# Shaping an antibody interface on a CopG-family protein

The starting design was an antibody Fv set against a ribbon-helix-helix protein of the CopG family from Stenotrophomonas, possibly a single domain of it. All structures and changes in binding here came from computation, not experiment.

Target: MTLTPKPPLTAVLPKVSLSSTLRQALAARARAAGVSESEAVRQWLTAYLARPQLLRSPVAGPRDDRLSPIQASRDLADRVRREAQRQHVSVAELIRRVVAFQVL

Starting design: VH: QVQLQQSGAELVKPGASVKLSCTPSGFTVSSSAVQWVKQRPEQGLEWIGRIVPEFNVLKYDPKFQGKATITADTSSNTAYLQLSSLTSEDTAVYYCASTKLPPSPKPDDYYWGQGTTVTVSS VL: DIEMTQSPSSLGVSVGEKVTMSCKSSQNLQDLSSLLPDLAWYQQKPGQSPKLLIYWISNRYSGVPDRFTGTGSGTDFTLTISSVKAEDLAVYYCQQDDFFSITFGAGTKLELK

In silico complex, binder last:
Amino acid sequence: MTLTPKPPLTAVLPKVSLSSTLRQALAARARAAGVSESEAVRQWLTAYLARPQLLRSPVAGPRDDRLSPIQASRDLADRVRREAQRQHVSVAELIRRVVAFQVL
Amino acid sequence: QVQLQQSGAELVKPGASVKLSCTPSGFTVSSSAVQWVKQRPEQGLEWIGRIVPEFNVLKYDPKFQGKATITADTSSNTAYLQLSSLTSEDTAVYYCASTKLPPSPKPDDYYWGQGTTVTVSS
Amino acid sequence: DIEMTQSPSSLGVSVGEKVTMSCKSSQNLQDLSSLLPDLAWYQQKPGQSPKLLIYWISNRYSGVPDRFTGTGSGTDFTLTISSVKAEDLAVYYCQQDDFFSITFGAGTKLELK
């Protein structure tokens, strides 16, 4: 079985501010899986975009922390941007929702 | 000692609605993730949904969308499950379960309520 | 939805016996949206609420004796009790939790012979 080459990570997704509680949950989940936080977010976004659901409400809570910059392939960054536009939310908010839905 | 206290048994008629409650003791609903599980007589467990009030996160199993409504009230420190349009298929024990935030790889505060029996009969 | 198939549906055992029970998912849990499959095992004794035993395939919840062991990957997961005690008589449920669905198996009932 031959693995498909990973596309280069030539784009950076917008800054995402979120609560320290969500950041800690993300960090714990990434650590348990043996991947970086950026890789965890990329994989969750990829999975979400294969079957996007409307995540109905803005993520509440303080925005007293932030994600490390998320590198992404051009294709993933384009797909994230298009889905955020379709749902009428910012890319940052879409990412917050996907992370919250995954780790909570 | 029960860390999640659930409301008492309900005997209801088909077509009615019922609202079940789940009240933590020693912690707040606003600092928790609370989920609901159904168990029909002599059957297995079915997940209904989860609410995380602090973050305004609410998730349902698709089979229960339209049937179940999960809410939380921080002023009364209580989570609720409302079931609508009751049928005999809704006769079950309903459990709430909670964990504290932030979630961790070793959850130490994972609690279940004692269950509430709902019986739907004509 | 992901279906979780448990076998056997019931199992008769003697105290001190080693037992294993199986949980199989309809899809590979490592290929879905989950980086670390959130595969859990619950114990439910008669008339009691379920109790978490194992989370993330193999991690024992606080207070769970080390005679309980979870293993597996992909579609195949196993709960093992190395030496059954009378207090272990219960129904055991596996559960998966991914981005889109949370599913329990139908359970394995552990009974004395």
């Amino acid at each position: 079985m031959t693995l498909t080459p990973k596309p280069p990570l030539t784009a950076v997704l917008p800054k995402v501010s979120l609560s320290s509680t969500l950041r800690q949950a993300l960090a714990a989940r990434a650590r348990a899986a043996g991947v970086s936080e950026s890789e965890a977010v990329r994989q969750w976004l990829t999975a979400y975009l294969a079957r996007p659901q409307l995540l109905r409400s803005p993520v509440a809570g303080p925005r007293d922390d932030r994600l490390s910059p998320i590198q992404a392939s051009r294709d993933l960054a384009d797909r994230v941007r298009r889905e955020a536009q379709r749902q009428h939310v910012s890319v940052a908010e879409l990412i917050r929702r996907v992370v919250a839905f995954q780790v909570l | 000692q029960v860390q999640l206290q659930q409301s008492g048994a309900e005997l209801v008629k088909p077509g009615a609605s019922v609202k079940l409650s789940c009240t933590p003791s020693g912690f707040t609903v606003s600092s928790s993730a609370v989920q609901w599980v159904k168990q029909r007589p002599e059957q297995g467990l079915e997940w209904i949904g989860r609410i995380v009030p602090e973050f305004n996160v609410l998730k349902y199993d698709p089979k229960f969308q339209g049937k179940a409504t999960i809410t939380a009230d921080t002023s009364s420190n209580t989570a609720y499950l409302q079931l609508s349009s009751l049928t005999s298929e809704d006769t079950a024990v309903y459990y709430c379960a909670s964990t504290k935030l932030p979630p961790s790889p070793k959850p130490d505060d994972y609690y279940w309520g004692q269950g509430t029996t709902v019986t739907v009969s004509s | 939805d992901i279906e979780m198939t448990q076998s056997p549906s019931s199992l008769g055992v003697s105290v001190g016996e080693k037992v294993t029970m199986s949980c199989k998912s309809s899809q590979n849990l490592q290929d879905l949206s989950s980086l670390l499959p959130d595969l859990a095992w619950y114990q439910q004794k008669p008339g009691q609420s379920p109790k978490l035993l194992i989370y993330w395939i193999s991690n024992r919840y606080s207070g769970v004796p080390d005679r309980f062991t979870g293993t597996g990957s992909g579609t195949d997961f196993t709960l093992t009790i190395s030496s059954v005690k009378a207090e272990d008589l219960a129904v055991y449920y596996c559960q998966q939790d991914d981005f889109f669905s949370i599913t329990f198996g139908a359970g394995t009932k552990l009974e004395l012979k």

Numbering runs sequentially along each chain, not by an antibody scheme. Binder residues are labelled heavy or light; all others belong to the target.

In CDR-H2, heavy Phe55 lay against Ser19, Thr21, Leu22, Val59 and Leu104 and made a backbone hydrogen bond with Ala60, while heavy Arg50 bonded to the Leu104 backbone. CDR-H3 rested on the helix carrying Thr21 and Ala25. Light Leu35 met Val35, Ala40, Gln43 and Trp44, and light Phe99 covered Tyr48, Val98, Phe101 and Gln102. Each new design was compared with the baseline, the best so far.

## 1. Heavy 52 and 110, light 33

Heavy Val52Thr, heavy Tyr110Asp and light Ser33Gly ranked about level with the baseline. Heavy Thr52, shaped much like valine, still touched Leu104, and heavy 110 stayed off the interface. Light Gly33 gained a backbone hydrogen bond to Trp44, without evident benefit. The baseline stood.

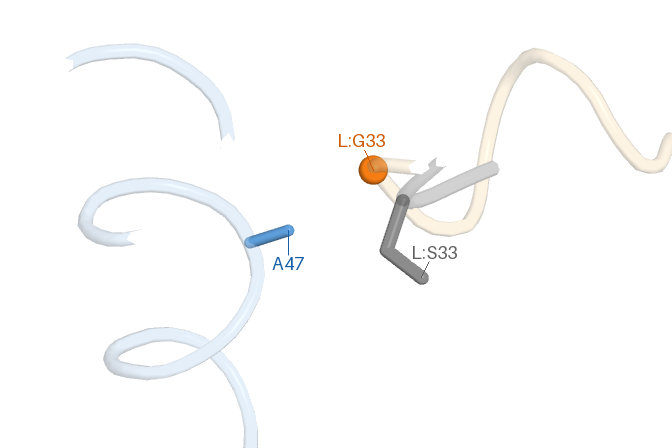
Light Ser33Gly near Ala47, with the old side chain gray, the new orange and target residues blue. Dashes in these pictures mark polar contacts in a single prediction; the text follows the consensus of the predictions, so the two can differ.

## 2. Heavy 102, light 35 and 99

Heavy Pro102Val, light Leu35Tyr and light Phe99Val scored far below the baseline and were dropped. No reliable binding arrangement emerged. Tyrosine may have crowded the site by Trp44, and valine may have been too short to reach Tyr48 and Phe101.

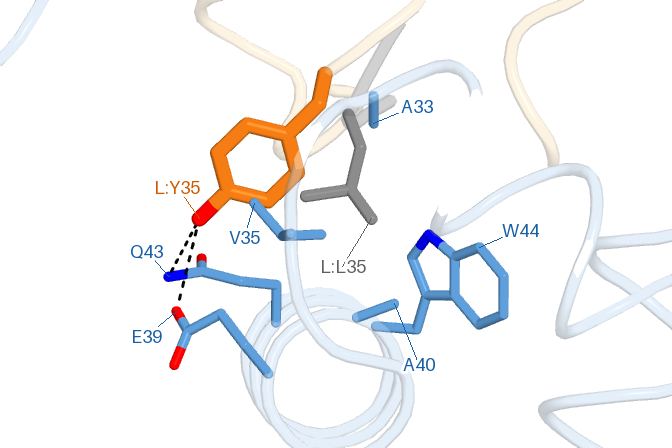
Light Leu35Tyr among Val35, Ala40, Gln43 and Trp44.

## 3. Heavy 50 and 102

With heavy Arg50Val and heavy Pro102Phe, the modelled interaction became much weaker. Valine could not supply arginine's hydrogen bond to the Leu104 backbone, and phenylalanine only grazed Thr21, where proline had nestled. Either loss could have mattered, and neither replacement was kept.

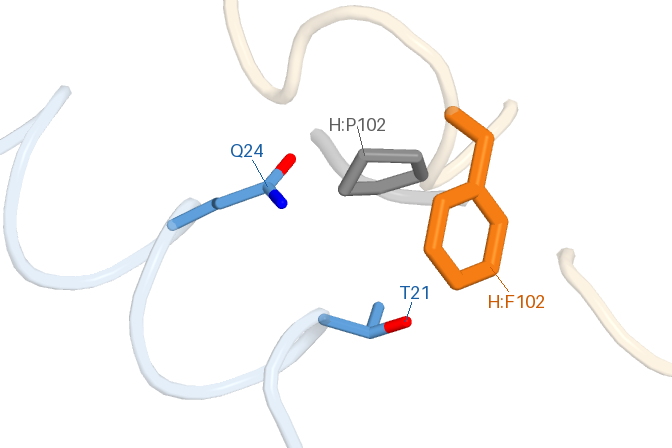
Heavy Pro102Phe beside Thr21 and Gln24.

## 4. Heavy 31, light 100

Heavy Ser31Thr and light Phe100Tyr left the ranking essentially unchanged. Heavy 31 remained out of contact. Light Phe100 had leaned on Arg51 and Gln53; tyrosine met Tyr48 and Gln53 and hydrogen-bonded to the Arg51 backbone. This did not displace the baseline.

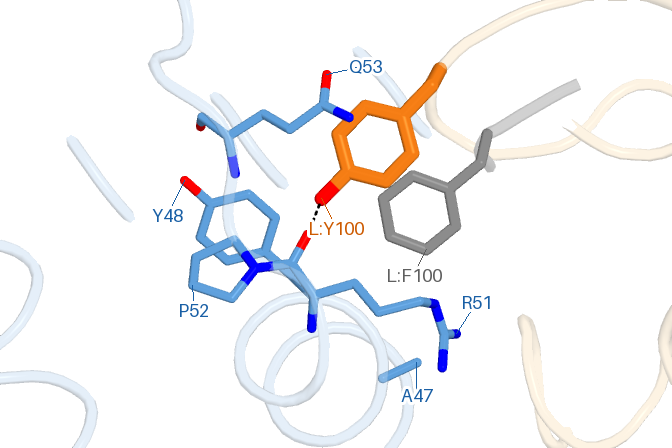
Light Phe100Tyr near Tyr48, Arg51 and Gln53.

## 5. Heavy 57, 101 and 102

Heavy Val57Phe, Leu101Thr and Pro102Gln scored on a par with the baseline, which stayed. The larger ring at heavy 57 settled onto Ala100, Phe101 and Leu104, which valine had only brushed. Heavy Thr101 and heavy Gln102 hardly reached Thr21, so gains and losses may have cancelled.

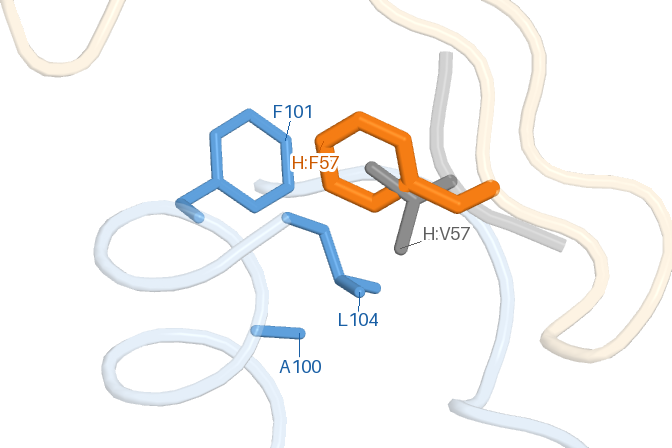
Heavy Val57Phe beside Ala100, Phe101 and Leu104.

## 6. Heavy 50, light 33 and 36

Heavy Arg50Ser, light Ser33Tyr and light Leu36Phe were predicted to destabilize the complex and were discarded. Light Tyr33 reached Ala47, and light 36 shifted from Ala32 to Ala33. Heavy Ser50 touched Leu104 but lacked arginine's hydrogen bond, and heavy Phe55 slipped off Ser19 and Leu104, plausibly outweighing the new contacts.

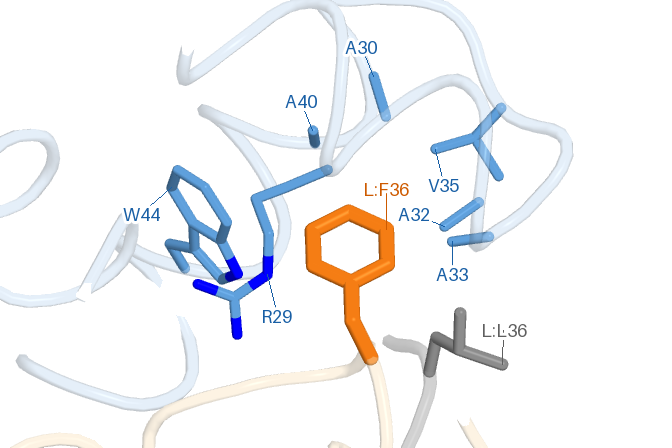
Light Leu36Phe near Arg29, Ala32 and Ala33.

## 7. Heavy 55 and 57, light 35

Heavy Phe55Pro, heavy Val57Ala and light Leu35Arg ranked far worse, leaving the baseline in place. The model found no dependable placement. Proline removed both an aromatic ring and a backbone hydrogen donor, while arginine brought charge to a largely nonpolar patch; either could have been disruptive.

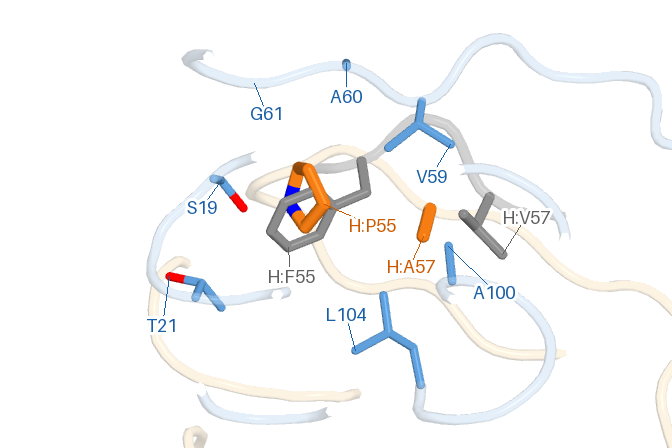
Heavy Phe55Pro and Val57Ala near Thr21, Val59, Ala60 and Leu104.

## 8. Heavy 103 and 105

Heavy Pro103Thr and Pro105Leu outperformed the baseline in silico. Heavy 103 traded Ala25 and Leu104 for Gln24. Heavy Pro105 had only skimmed Ala28, whereas leucine spread across Ala28, Arg29 and Ala32. Small alanines leave room for a longer hydrophobic side chain, a likely advantage, though losing two prolines may also have relaxed the loop. This design became the baseline.

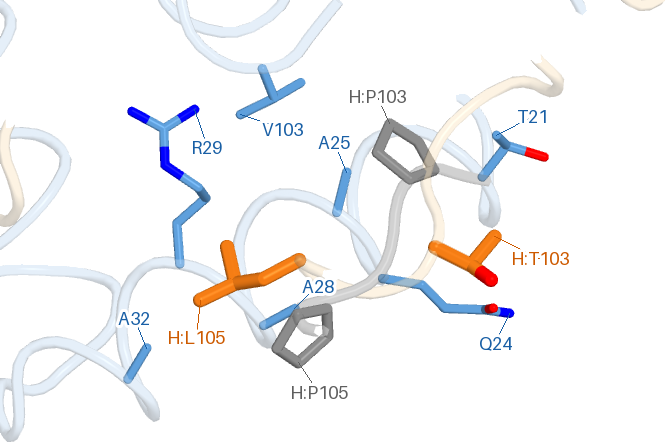
Heavy Pro103Thr and Pro105Leu along Gln24, Ala25, Ala28, Arg29 and Ala32.

## 9. Heavy 103 and 105, light 100

Heavy Thr103Ile, heavy Leu105Ala and light Phe100Tyr scored below the baseline and were not retained. Heavy Ile103 kept Gln24, and light Tyr100 added hydrogen bonds to the Tyr48 and Arg51 backbones. Heavy Ala105, however, fell short of Ala32, suggesting that reach along this helix mattered.

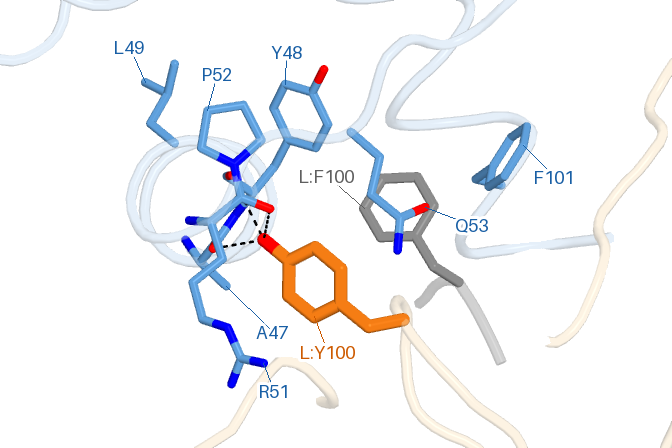
Light Phe100Tyr beside Tyr48, Arg51 and Gln53.

## 10. Heavy 103 and 105, light 33

Heavy Thr103Pro, heavy Leu105Pro and light Ser33Leu weakened the modelled interaction. The restored prolines gave up Gln24, Arg29 and Ala32, consistent with design 8, and light Leu33 scarcely met Ala47. The baseline held.

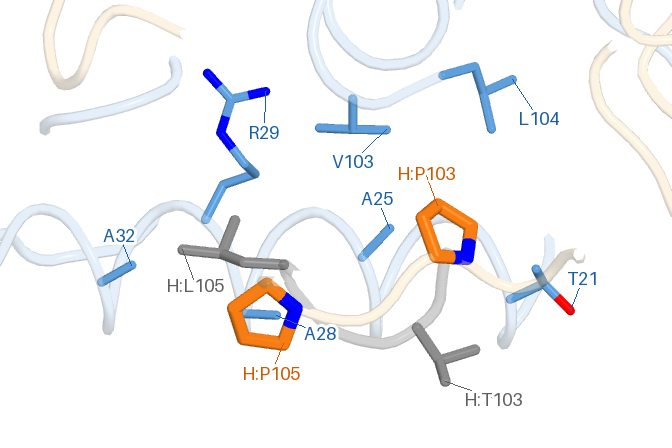
Heavy Thr103Pro and Leu105Pro near Ala25, Ala28, Arg29 and Ala32.

## 11. Heavy 104, light 99

Heavy Ser104Leu and light Phe99Leu underperformed in silico and were set aside. Heavy 104 only grazed Ala28 with either side chain. Light Leu99 kept Tyr48 and Phe101 but lost Leu55, Val98 and Gln102, so this site probably needed the breadth of a ring.

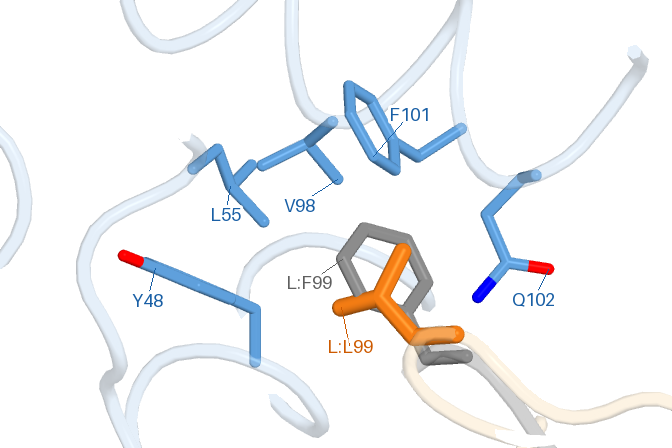
Light Phe99Leu among Tyr48, Leu55, Val98, Phe101 and Gln102.

## 12. Heavy 55 and 57

Heavy Phe55Ile and Val57Pro were predicted to destabilize the complex severely. Isoleucine preserved the backbone bond with Ala60 but no longer reached Ser19, Val59 or Gly61, and proline lost valine's contact with Leu104. Hydrophobicity alone seemed insufficient here, and the baseline remained.

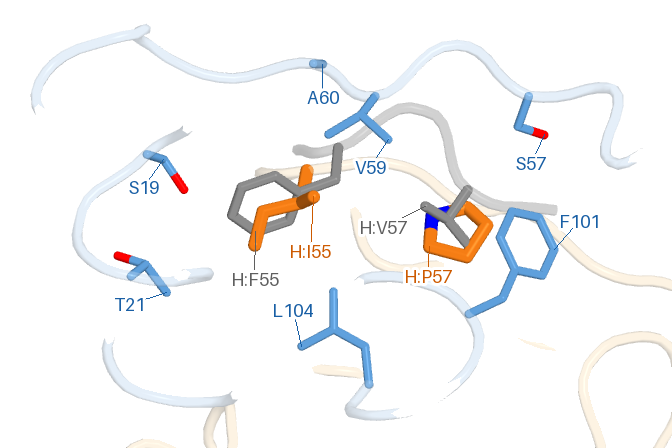
Heavy Phe55Ile and Val57Pro near Ser19, Val59, Ala60 and Leu104.

## 13. Heavy 58 and 101, light 100

Heavy Leu58Ile, heavy Leu101Ile and light Phe100Tyr ranked better and together formed the next baseline. Both isoleucines stayed at the fringe, like the leucines before them. Light Tyr100 kept Gln53 and exchanged contact with Tyr48 for a hydrogen bond to the Arg51 backbone. That bond had also appeared in designs 4 and 9, so the contacts did not clearly explain the gain.

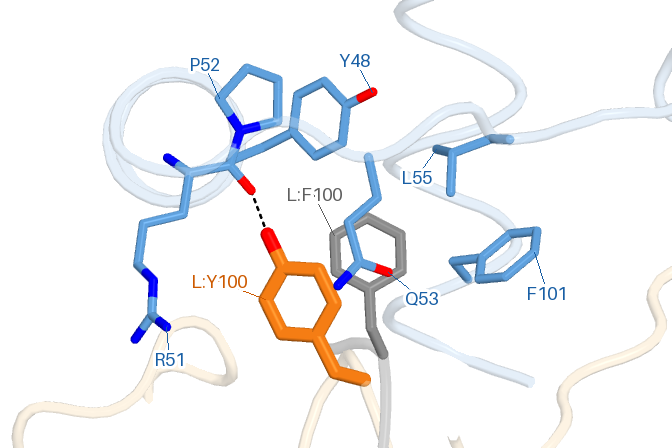
Light Phe100Tyr next to Tyr48, Arg51 and Gln53.

## 14. Heavy 103, light 33 and 35

Heavy Thr103Ser, light Ser33Gly and light Leu35Glu scored far below the baseline and were rejected. The complex had no trustworthy pose. Glycine had been tolerated in design 1, so suspicion fell more on putting a charge where leucine had covered Ala40 and Trp44, although trimming heavy 103 may have contributed.

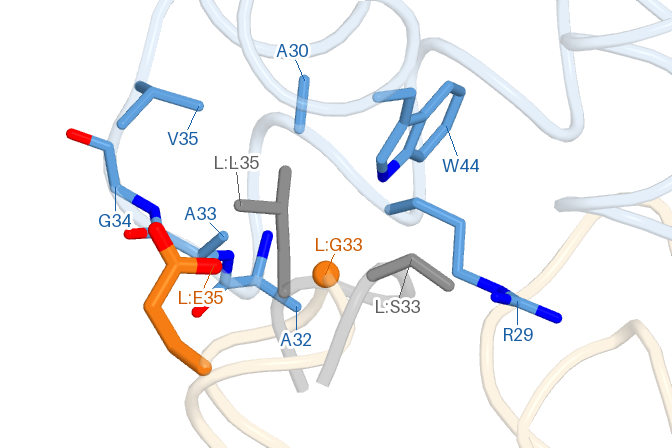
Light Leu35Glu and Ser33Gly near Ala33, Val35 and Trp44, overlaid on the earlier design's pose.

## 15. Heavy 52, light 33 and 102

Heavy Val52Thr, light Ser33Gly and light Ile102Ala were predicted to stabilize the complex and were carried forward. Heavy Thr52 kept Leu104, light 33 lost its backbone bond to Gln102, and light 102 remained out of contact. Elsewhere, heavy Glu54 gained a backbone bond with Gly61, and light Tyr100 met Tyr48 and bonded to the Gln53 backbone. The benefit may therefore have been indirect, especially as the first two replacements had featured in the neutral design 1.

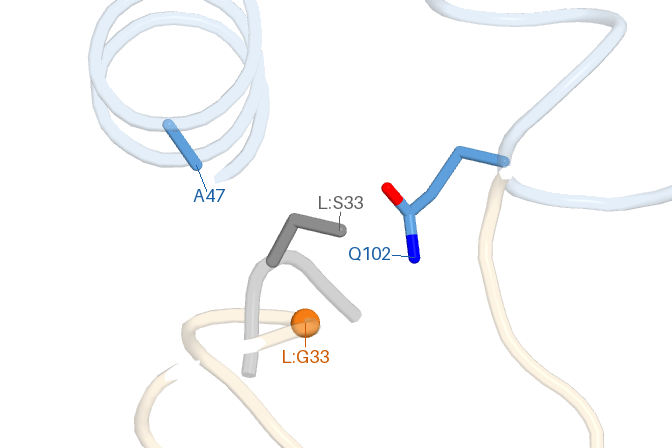
Light Ser33Gly near Ala47 and Gln102.

## 16. Heavy 55 and 56

Heavy Phe55Ile and Asn56Gly ranked far worse and were not adopted. Heavy 56 stayed peripheral, while isoleucine lost Ser19, Thr21, Val59 and Gly61 despite keeping the Ala60 bond. Together with design 12, this pointed to the missing ring as the likely cause.

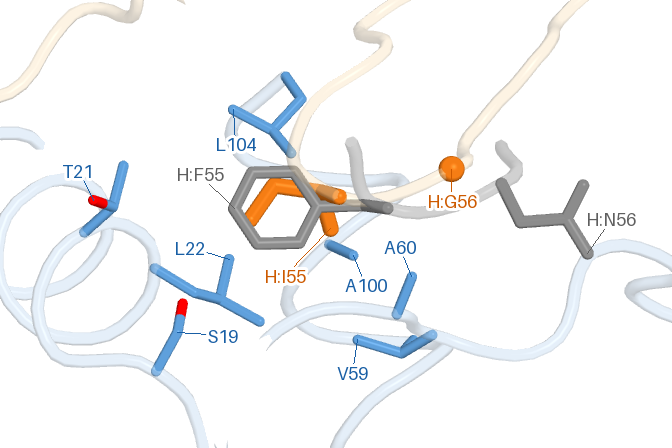
Heavy Phe55Ile and Asn56Gly near Ser19, Thr21, Leu22, Ala60 and Leu104.

## What the predictions favored

Design 15 was the overall best, ranking far above the start with a confidently modelled interface. It carried heavy Val52Thr, Leu58Ile, Leu101Ile, Pro103Thr and Pro105Leu, and light Ser33Gly, Phe100Tyr and Ile102Ala.

Final design: VH: QVQLQQSGAELVKPGASVKLSCTPSGFTVSSSAVQWVKQRPEQGLEWIGRITPEFNVIKYDPKFQGKATITADTSSNTAYLQLSSLTSEDTAVYYCASTKIPTSLKPDDYYWGQGTTVTVSS VL: DIEMTQSPSSLGVSVGEKVTMSCKSSQNLQDLGSLLPDLAWYQQKPGQSPKLLIYWISNRYSGVPDRFTGTGSGTDFTLTISSVKAEDLAVYYCQQDDFYSATFGAGTKLELK

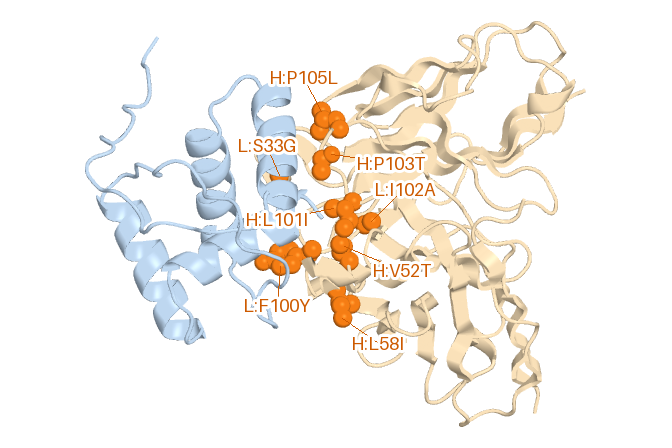
The whole final complex, with the target pale blue, the binder pale orange and side chains differing from the start as orange spheres.

Because replacements came in groups, each positional preference was an inference. The predictions favored phenylalanine at heavy 55, between Leu22, Val59 and Leu104, and at light 99, against Tyr48 and Phe101. They favored leucine at light 35 beside Trp44, and leucine at heavy 105 reaching Ala32, paired with heavy Thr103. Polar contacts went to the target's backbone, notably from heavy Arg50 and, with less certain benefit, light Tyr100.

The changes to avoid were smaller aliphatic residues in place of either phenylalanine, charge or extra bulk at light 35, a shorter side chain at heavy 105, and loss of the arginine at heavy 50.